Design review of a minibinder against a Helicobacter ATP-grasp domain-containing protein

The binder covers a surface of this Helicobacter ATP-grasp domain-containing protein where loops with exposed backbone lie beside a largely hydrophobic helix face. All structures and binding effects described here are computed predictions, and none comes from a laboratory measurement.

Target sequence: MQKQAQSLYITQYLVTGQEYTIDCLFDAQGQPLYIIPRKRIDVREGKSTKGEVCDVKSLESYIRAMATKTHFVGAINVQAFITAQNEPIFIEVNPRLGGGSALSFAASENWVEAMIEMFIYKRLITPKPVHYGLKMARSYIETYF

Starting binder sequence: SKEELIDELENTKYQIEYLYDAIKKIEKEGMTEKNKKKIAEIRAVIKVFKERAKELEEKIKKA

The predicted pose of the binder on its target:
């Protein structure tokens, strides 16, 4: 009973907040070059998936604080949640490939290219301004003929 | 600490996976000479991260 009641409260808590994915790029010294929160905008009619790059200072601040304690390099993907009380909860660091992260690259630069510059050519990267508010929509269309 | 080293190793392994996926995407575009060069550069970055992973594994073993 106690475990089931606690699970219900946790589920309700998460449902009332906003989920974010944070795409981060760190340099060879572990300094954050990009911290790009994006939220998923679900389109349940049809098969399109939408995302939006958001300027969320609380998530940015948390990632910067985490980076002073943990030495990250390269690209990471962080799953997080902002509660109705505007408090960040970090769920996990995920290896994420493809789709959603393309929005962050479009809002900034090609991160694979940046990694080549940093790790092979040993160049300093100056981050470009991030296009906050940039949205992406992808759709799957079945065609018959 | 040992826990921090384990976190760094997981981060390093993620970079390797991410970069292999980037190679696969370029291969789907076609193996032009430009794309072959880019793949070679990405493989060089992967080598850097593989060497870092080996160093971290040795440090974890000693911790």

At the start, the binder's first helix follows the target loops around Val73 and Pro95, while its second covers the target helix from Val112 to Tyr121. Each candidate is made from, and compared with, the best design so far, called the incumbent. All mutations are in the binder.

Here is what p.Tyr18Ser does to the starting binder: it sharply lowers predicted affinity. Tyr18, on the first helix, lies against target Ala75, Leu97, Phe105, Val112 and Met115, whereas serine finds no lasting partner. Binder Asn11 also loses its hydrogen bond and Tyr14 some packing, suggesting that the ring helps seat this helix in the starting design.

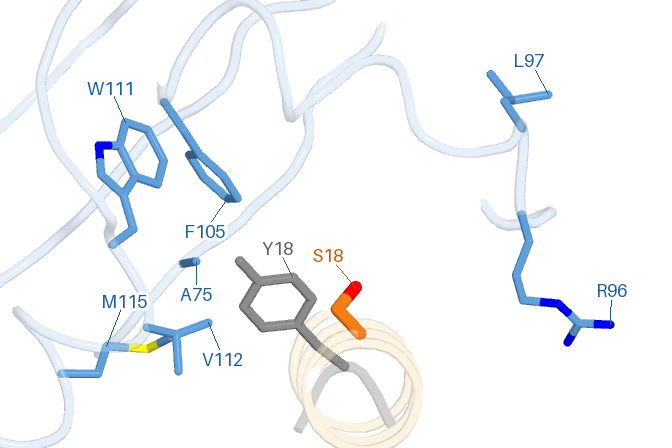
The p.Tyr18Ser site, with the old side chain in gray, the new in orange, and target residues including Ala75, Leu97 and Met115 in blue. Only one of the repeated predictions is pictured each time, with dashes for its possible hydrogen bonds; the description keeps to bonds found in a majority of the models.

Candidate p.Asn11Leu + p.Glu17Leu, modelled against the target, shows a loss in affinity. On the first helix, Leu11 keeps contact with target Phe72 and reaches Val93, but cannot make asparagine's hydrogen bond to the Val73 backbone. Position 17 gives up only glancing contact with target Pro95 and Leu97. The missing bond is a plausible cause, though the mutations are not separated.

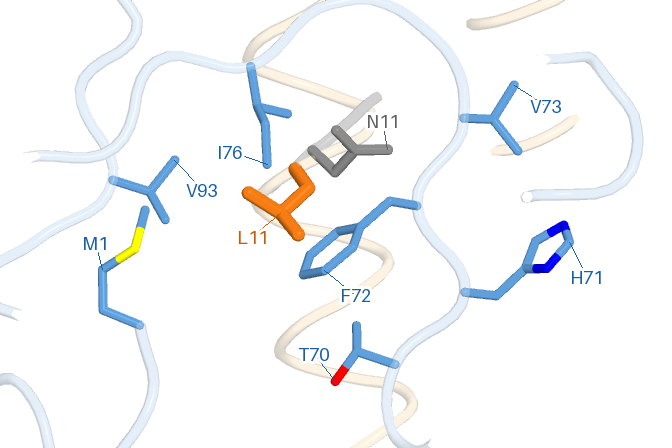
The p.Asn11Leu site with target Phe72, Val73 and Val93.

For p.Asp7Ala, the model expects binding to rise, and this candidate becomes the incumbent. Either residue at this first-helix position only grazes target Thr70, and binder Tyr18 loses packing with target Phe105 and Val112, so the contacts do not explain the gain. Alanine's greater preference for helices may contribute.

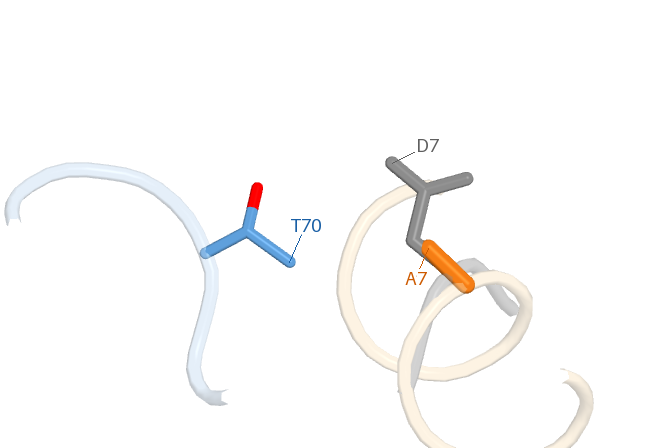
The p.Asp7Ala site beside target Thr70.

Candidate p.Tyr18Arg is predicted to be a far worse binder. Arginine makes a hydrogen bond to target Ser101 but abandons the ring's contacts with Ala75, Leu97 and Met115, and binder Tyr14, Leu19 and Asp21 lose packing too. A long, charged side chain probably suits this nonpolar patch poorly.

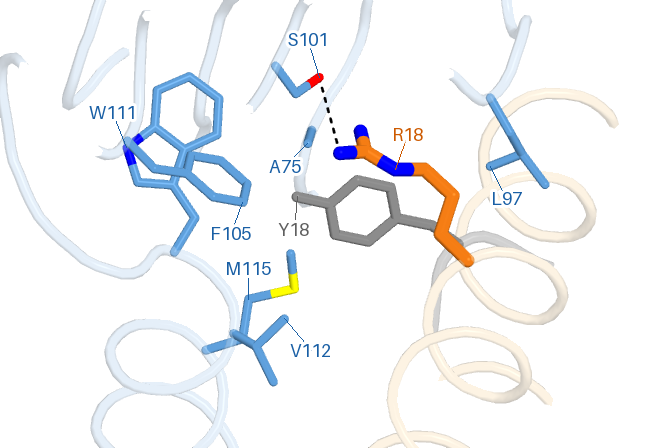
The p.Tyr18Arg site with target Ala75, Leu97, Ser101 and Met115.

Candidate p.Ala7Ser + p.Asn11Met + p.Glu41Phe leaves the predicted hold on the target far looser than the incumbent's. The model cannot place it reliably, so its contacts are unknown. Beyond changing peripheral position 7, it removes the side chains that hydrogen-bond to the target's Val73 backbone (Asn11) and Tyr121 (Glu41, on the second helix). Either loss could matter.

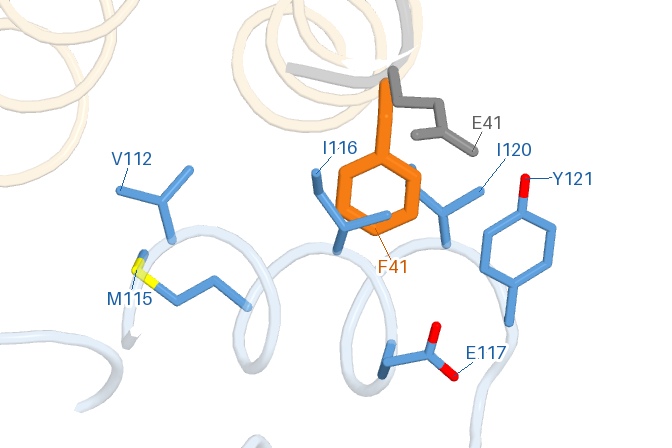
The p.Glu41Phe site, laid onto the earlier design's pose, with target Ile116, Ile120 and Tyr121.

The effect of p.Glu4Ala + p.Ala44Leu + p.Val45Leu is to lower predicted affinity. Position 4 stays at the fringe, near target Lys69. On the second helix, Leu44 engages target Ile120 less than alanine does, and Leu45 trades target Ile116 for Met115. Binder Gln15 also loses its bond to the target's Val73 backbone, so the added bulk may shift the whole binder.

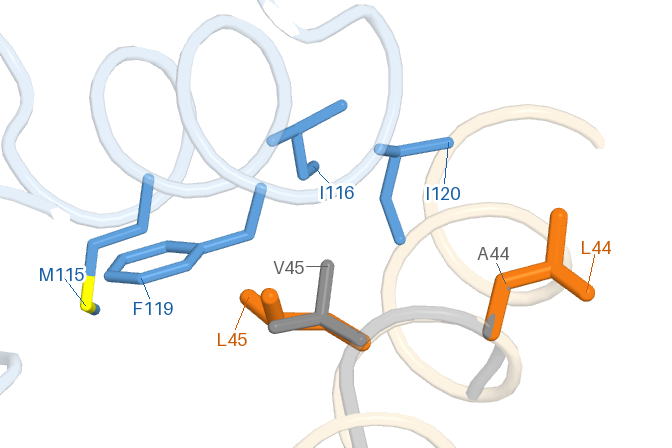
The p.Ala44Leu + p.Val45Leu sites with target Met115, Ile116, Phe119 and Ile120.

Candidate p.Gln15Asn + p.Val45Phe, assessed against the target, shows a large loss in computed affinity, with no dependable placement. In the incumbent, first-helix Gln15 hydrogen-bonds to the backbone of target Val73 and Ala75, and Val45 fits against target Ile116, Phe119 and Ile120. Asparagine may be too short, phenylalanine too large, or both.

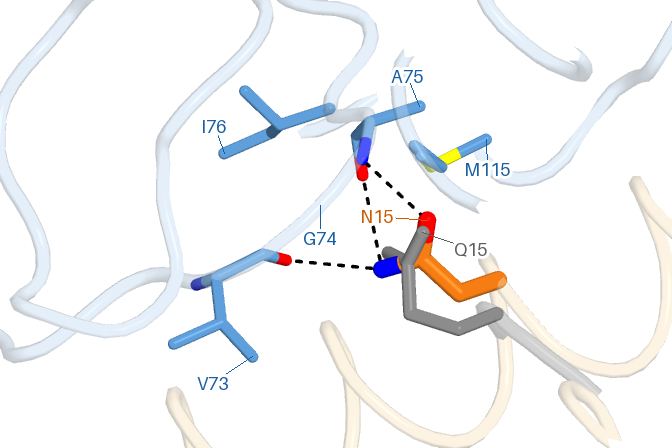
The p.Gln15Asn site with target Val73, Gly74 and Ala75.

With p.Ser1Gly + p.Glu4Gln + p.Phe49Met, binding is expected to strengthen, and all three mutations pass into the incumbent. Terminal position 1 stays clear of the target. Gln4 turns a marginal contact into a hydrogen bond to the target's Lys69 backbone and packing against Thr70. Second-helix Met49 keeps target Val73 and Phe119 but lets go of Met115. Binder Ala7 and Glu8 now meet target Phe72, and Glu8 bonds to the target's His71 backbone. Closer seating of the first helix may explain the gain, but no single mutation can be credited.

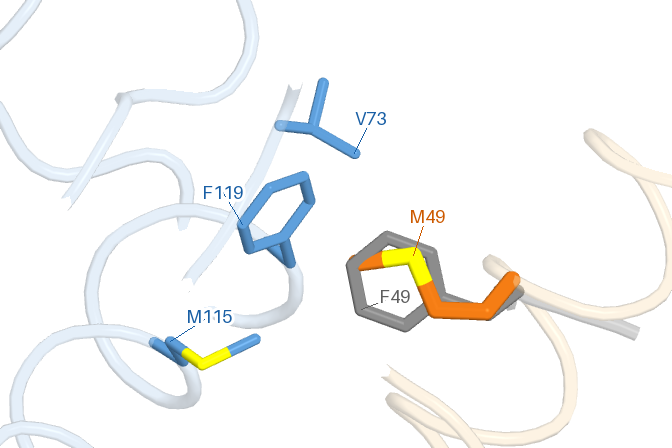
The p.Phe49Met site with target Val73, Met115 and Phe119.

Candidate p.Lys38Phe brings essentially no change in predicted binding and is not kept. On the second helix, a salt bridge to target Glu113 gives way to ring packing against Val112, Glu113 and Ile116, while binder Ala22 and Ile42 lose some contact. The gains and losses appear to cancel.

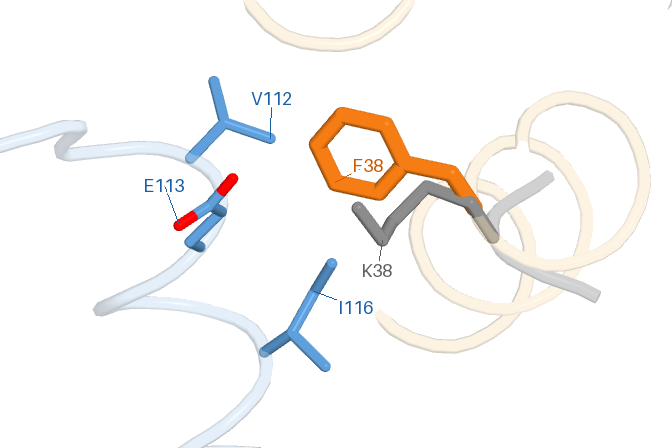
The p.Lys38Phe site with target Val112, Glu113 and Ile116.

Candidate p.Tyr14Gly + p.Tyr18Ser makes the modelled grip tighter and becomes the incumbent. Before the change, first-helix Tyr14 lies along target Pro95, Arg96 and Leu97 and bonds to the Leu97 backbone, while Tyr18 touches target Leu97 and Val112. Afterward, Gly14 only skims that loop, Ser18 takes over the backbone bond, and binder Gln15 gains a bond to the target's Pro95 backbone. The same serine is very costly alone in the starting design. Removing both rings may let the helix settle closer, although the mutations adopted in between could also matter.

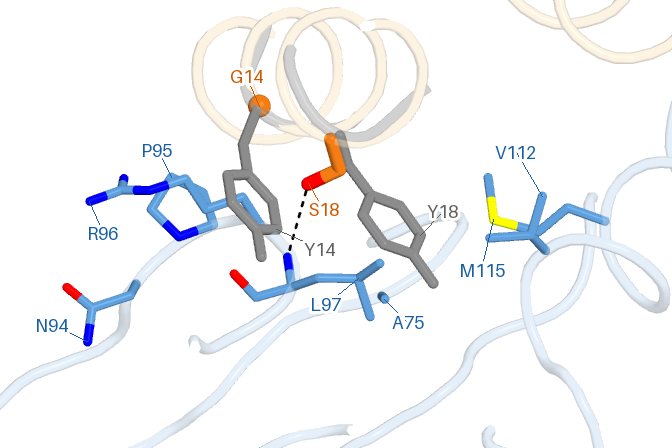
The p.Tyr14Gly + p.Tyr18Ser sites with target Pro95, Arg96, Leu97 and Val112.

Here is what p.Glu8Val + p.Val48Thr + p.Met49Arg does: it greatly lowers predicted affinity, leaving the bound arrangement uncertain. Valine cannot reproduce the side-chain bond from first-helix Glu8 to the target's His71 backbone, and arginine brings charge to where Met49 meets target Val73 and Phe119. Both seem likelier causes than the change at Val48, which hardly reaches target Phe119 and Ile120.

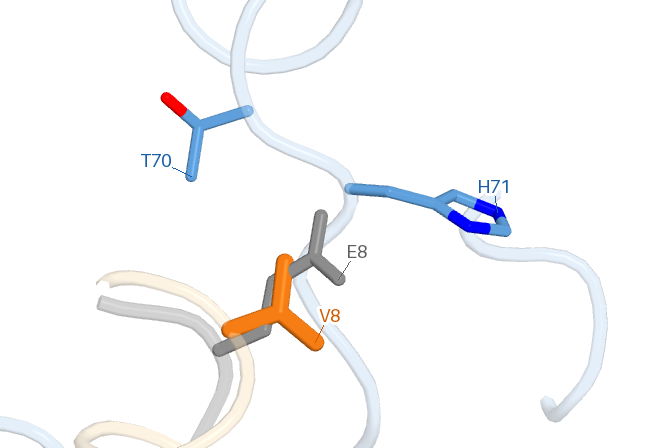
The p.Glu8Val site with target Thr70 and His71.

Candidate p.Gly14Tyr + p.Ser18Tyr + p.Glu41Val, modelled against the target, suffers a large loss in affinity and cannot be placed with confidence. Restoring the tyrosines recreates the previous incumbent except at position 41. That points to valine as the reason placement fails, probably because it cannot match glutamate's reach to target Ile116 or its hydrogen bond to Tyr121.

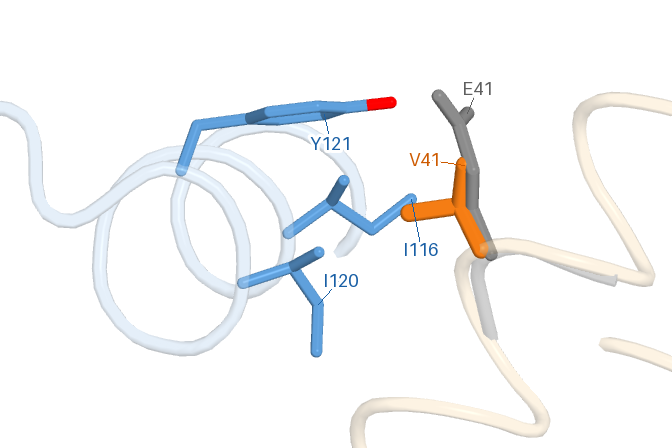
The p.Glu41Val site, laid onto the earlier design's pose, with target Ile116, Ile120 and Tyr121.

For p.Ile42Trp + p.Ala44Leu + p.Val45Leu, the model expects binding to fall steeply and offers no trustworthy complex. In the incumbent, these second-helix residues together cover target Val112, Met115, Ile116 and Ile120. Enlarging all three plausibly overfills the space between the helices, even though the chemistry stays hydrophobic.

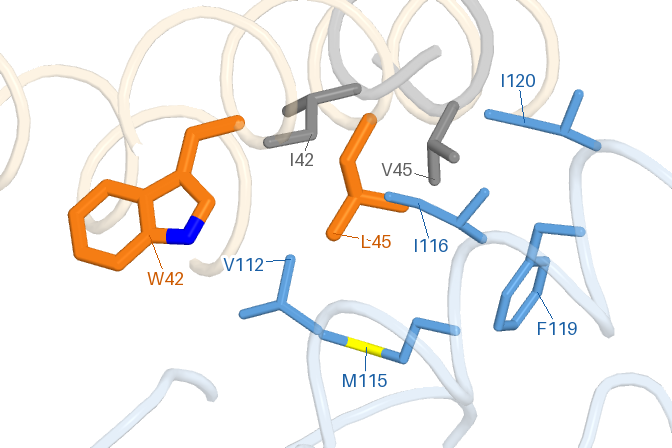
The p.Ile42Trp + p.Val45Leu sites with target Val112, Met115, Ile116 and Ile120.

Candidate p.Glu41Trp + p.Val45Asn is a much weaker binder in the prediction, and its position on the target is unresolved. Tryptophan replaces the partner of target Tyr121 with a bulky ring, and asparagine puts a polar amide where valine meets target Met115, Ile116 and Ile120. Either could be responsible.

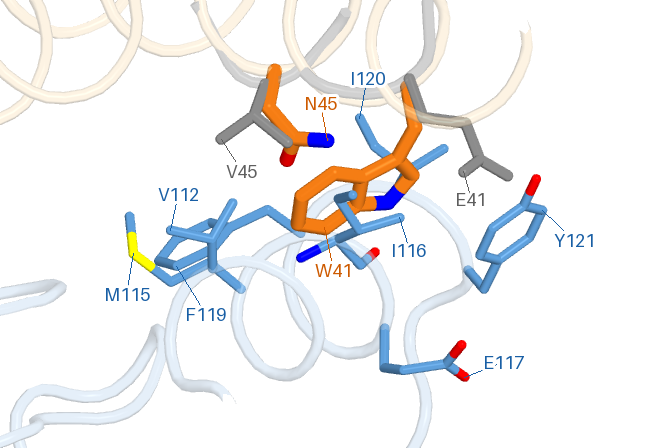
The p.Glu41Trp + p.Val45Asn sites, laid onto the earlier design's pose, with target Met115, Ile116, Ile120 and Tyr121.

Candidate p.Glu10Tyr + p.Glu41His leaves the computed hold much looser than the incumbent's. First-helix Tyr10 rests on target Pro95, which glutamate only brushes, and His41 retains both the packing against target Ile116 and Tyr121 and the hydrogen bond to Tyr121. These contacts do not account for the loss.

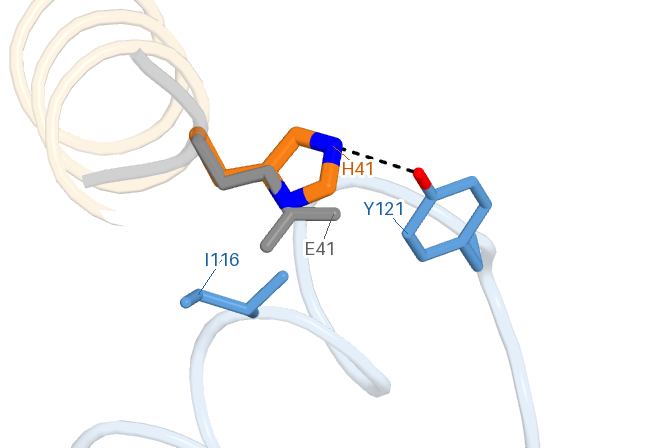
The p.Glu41His site with target Ile116 and Tyr121.

The effect of p.Asn11Ile is a steep drop in predicted affinity. Isoleucine keeps target Phe72 and adds Ile76 and Pro95, but forfeits the bond to the Val73 backbone. Binder Gln15 switches a bond from target Pro95 to Val73, and binder Glu17 and Asp21 gain salt bridges to target Arg96. As with leucine here, extra nonpolar contact seems a poor substitute for asparagine's hydrogen bond.

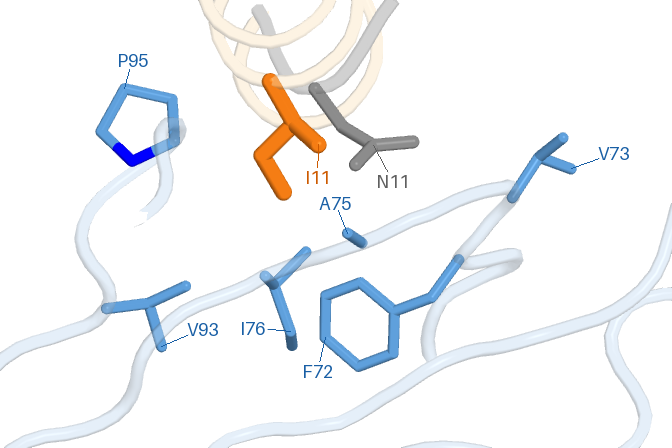
The p.Asn11Ile site with target Phe72, Val73, Ile76 and Pro95.

Candidate p.Glu41Phe, assessed against the target, shows a large loss in expected affinity. This mutation alone is enough to leave the model without a reliable complex. Glutamate lies against target Ile116 and hydrogen-bonds to Tyr121, a bond phenylalanine cannot make. Since the histidine candidate keeps that bond and still fares badly, glutamate's charge or shape may matter as well.

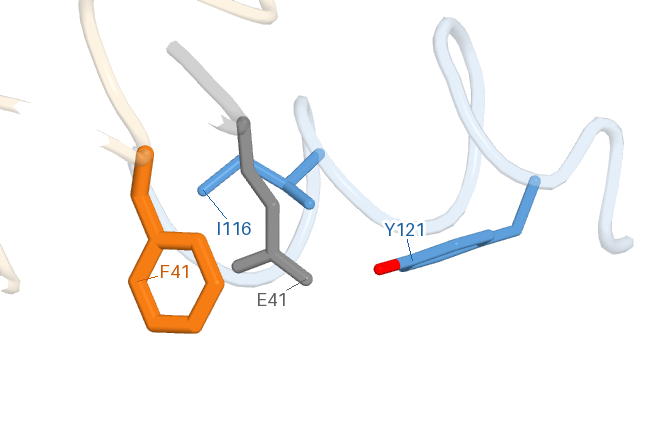
The p.Glu41Phe site with target Ile116 and Tyr121.

For p.Ala44Phe, the model expects binding to fall. Both side chains sit against target Ile120, and the ring finds no additional partner. The contacts show no clear cause, but together with the leucine candidates the result suggests that this position prefers a small residue.

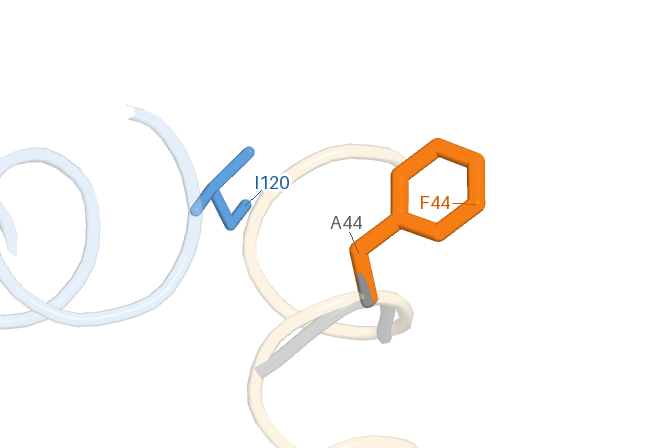
The p.Ala44Phe site beside target Ile120.

The best design overall is p.Ser1Gly + p.Glu4Gln + p.Asp7Ala + p.Tyr14Gly + p.Tyr18Ser + p.Phe49Met. It is predicted to bind far better than the starting design, and its interface is modelled with confidence.

Final binder sequence: GKEQLIAELENTKGQIESLYDAIKKIEKEGMTEKNKKKIAEIRAVIKVMKERAKELEEKIKKA

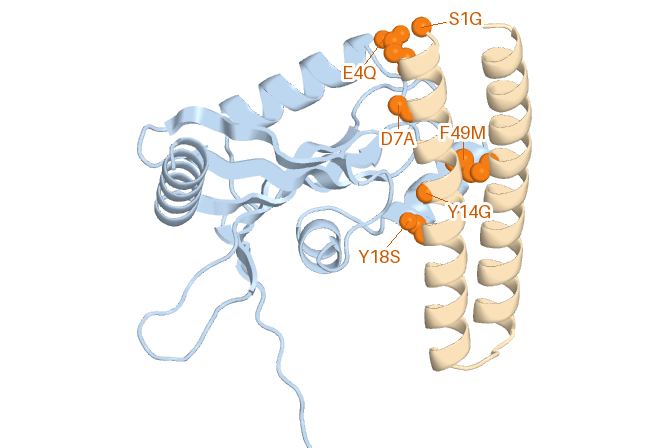
The whole final complex, with the target in pale blue, the binder in pale orange, and side chains that differ from the start as orange spheres.

Along the target's loops, the predictions favor polar binder side chains that hydrogen-bond to exposed backbone: Gln4 to target Lys69, Glu8 and Arg52 to His71, Asn11 to Val73, Gln15 to Ala75 and Pro95, and Ser18 to Leu97. The case for Asn11 is the most direct, while Arg52 is untested. Alanine is preferred to aspartate at binder position 7. Positions 14 and 18 are best treated together, since serine at 18 is favored only in the design that also has glycine at 14.

Against the target's helix, the predictions favor nonpolar binder residues of modest size: Leu19, Ala22, Ile42, Ala44, Val45 and Met49. They also favor keeping binder Glu41 beside target Tyr121, as every candidate that replaces it fares far worse, whereas position 38 accepts either lysine or phenylalanine. The changes they advise against are hydrophobic residues at binder position 11, arginine at 18 and bulk at 44, and, on the weaker evidence of combined mutations, a shorter side chain at 15, a larger or polar one at 45, and charge at 49.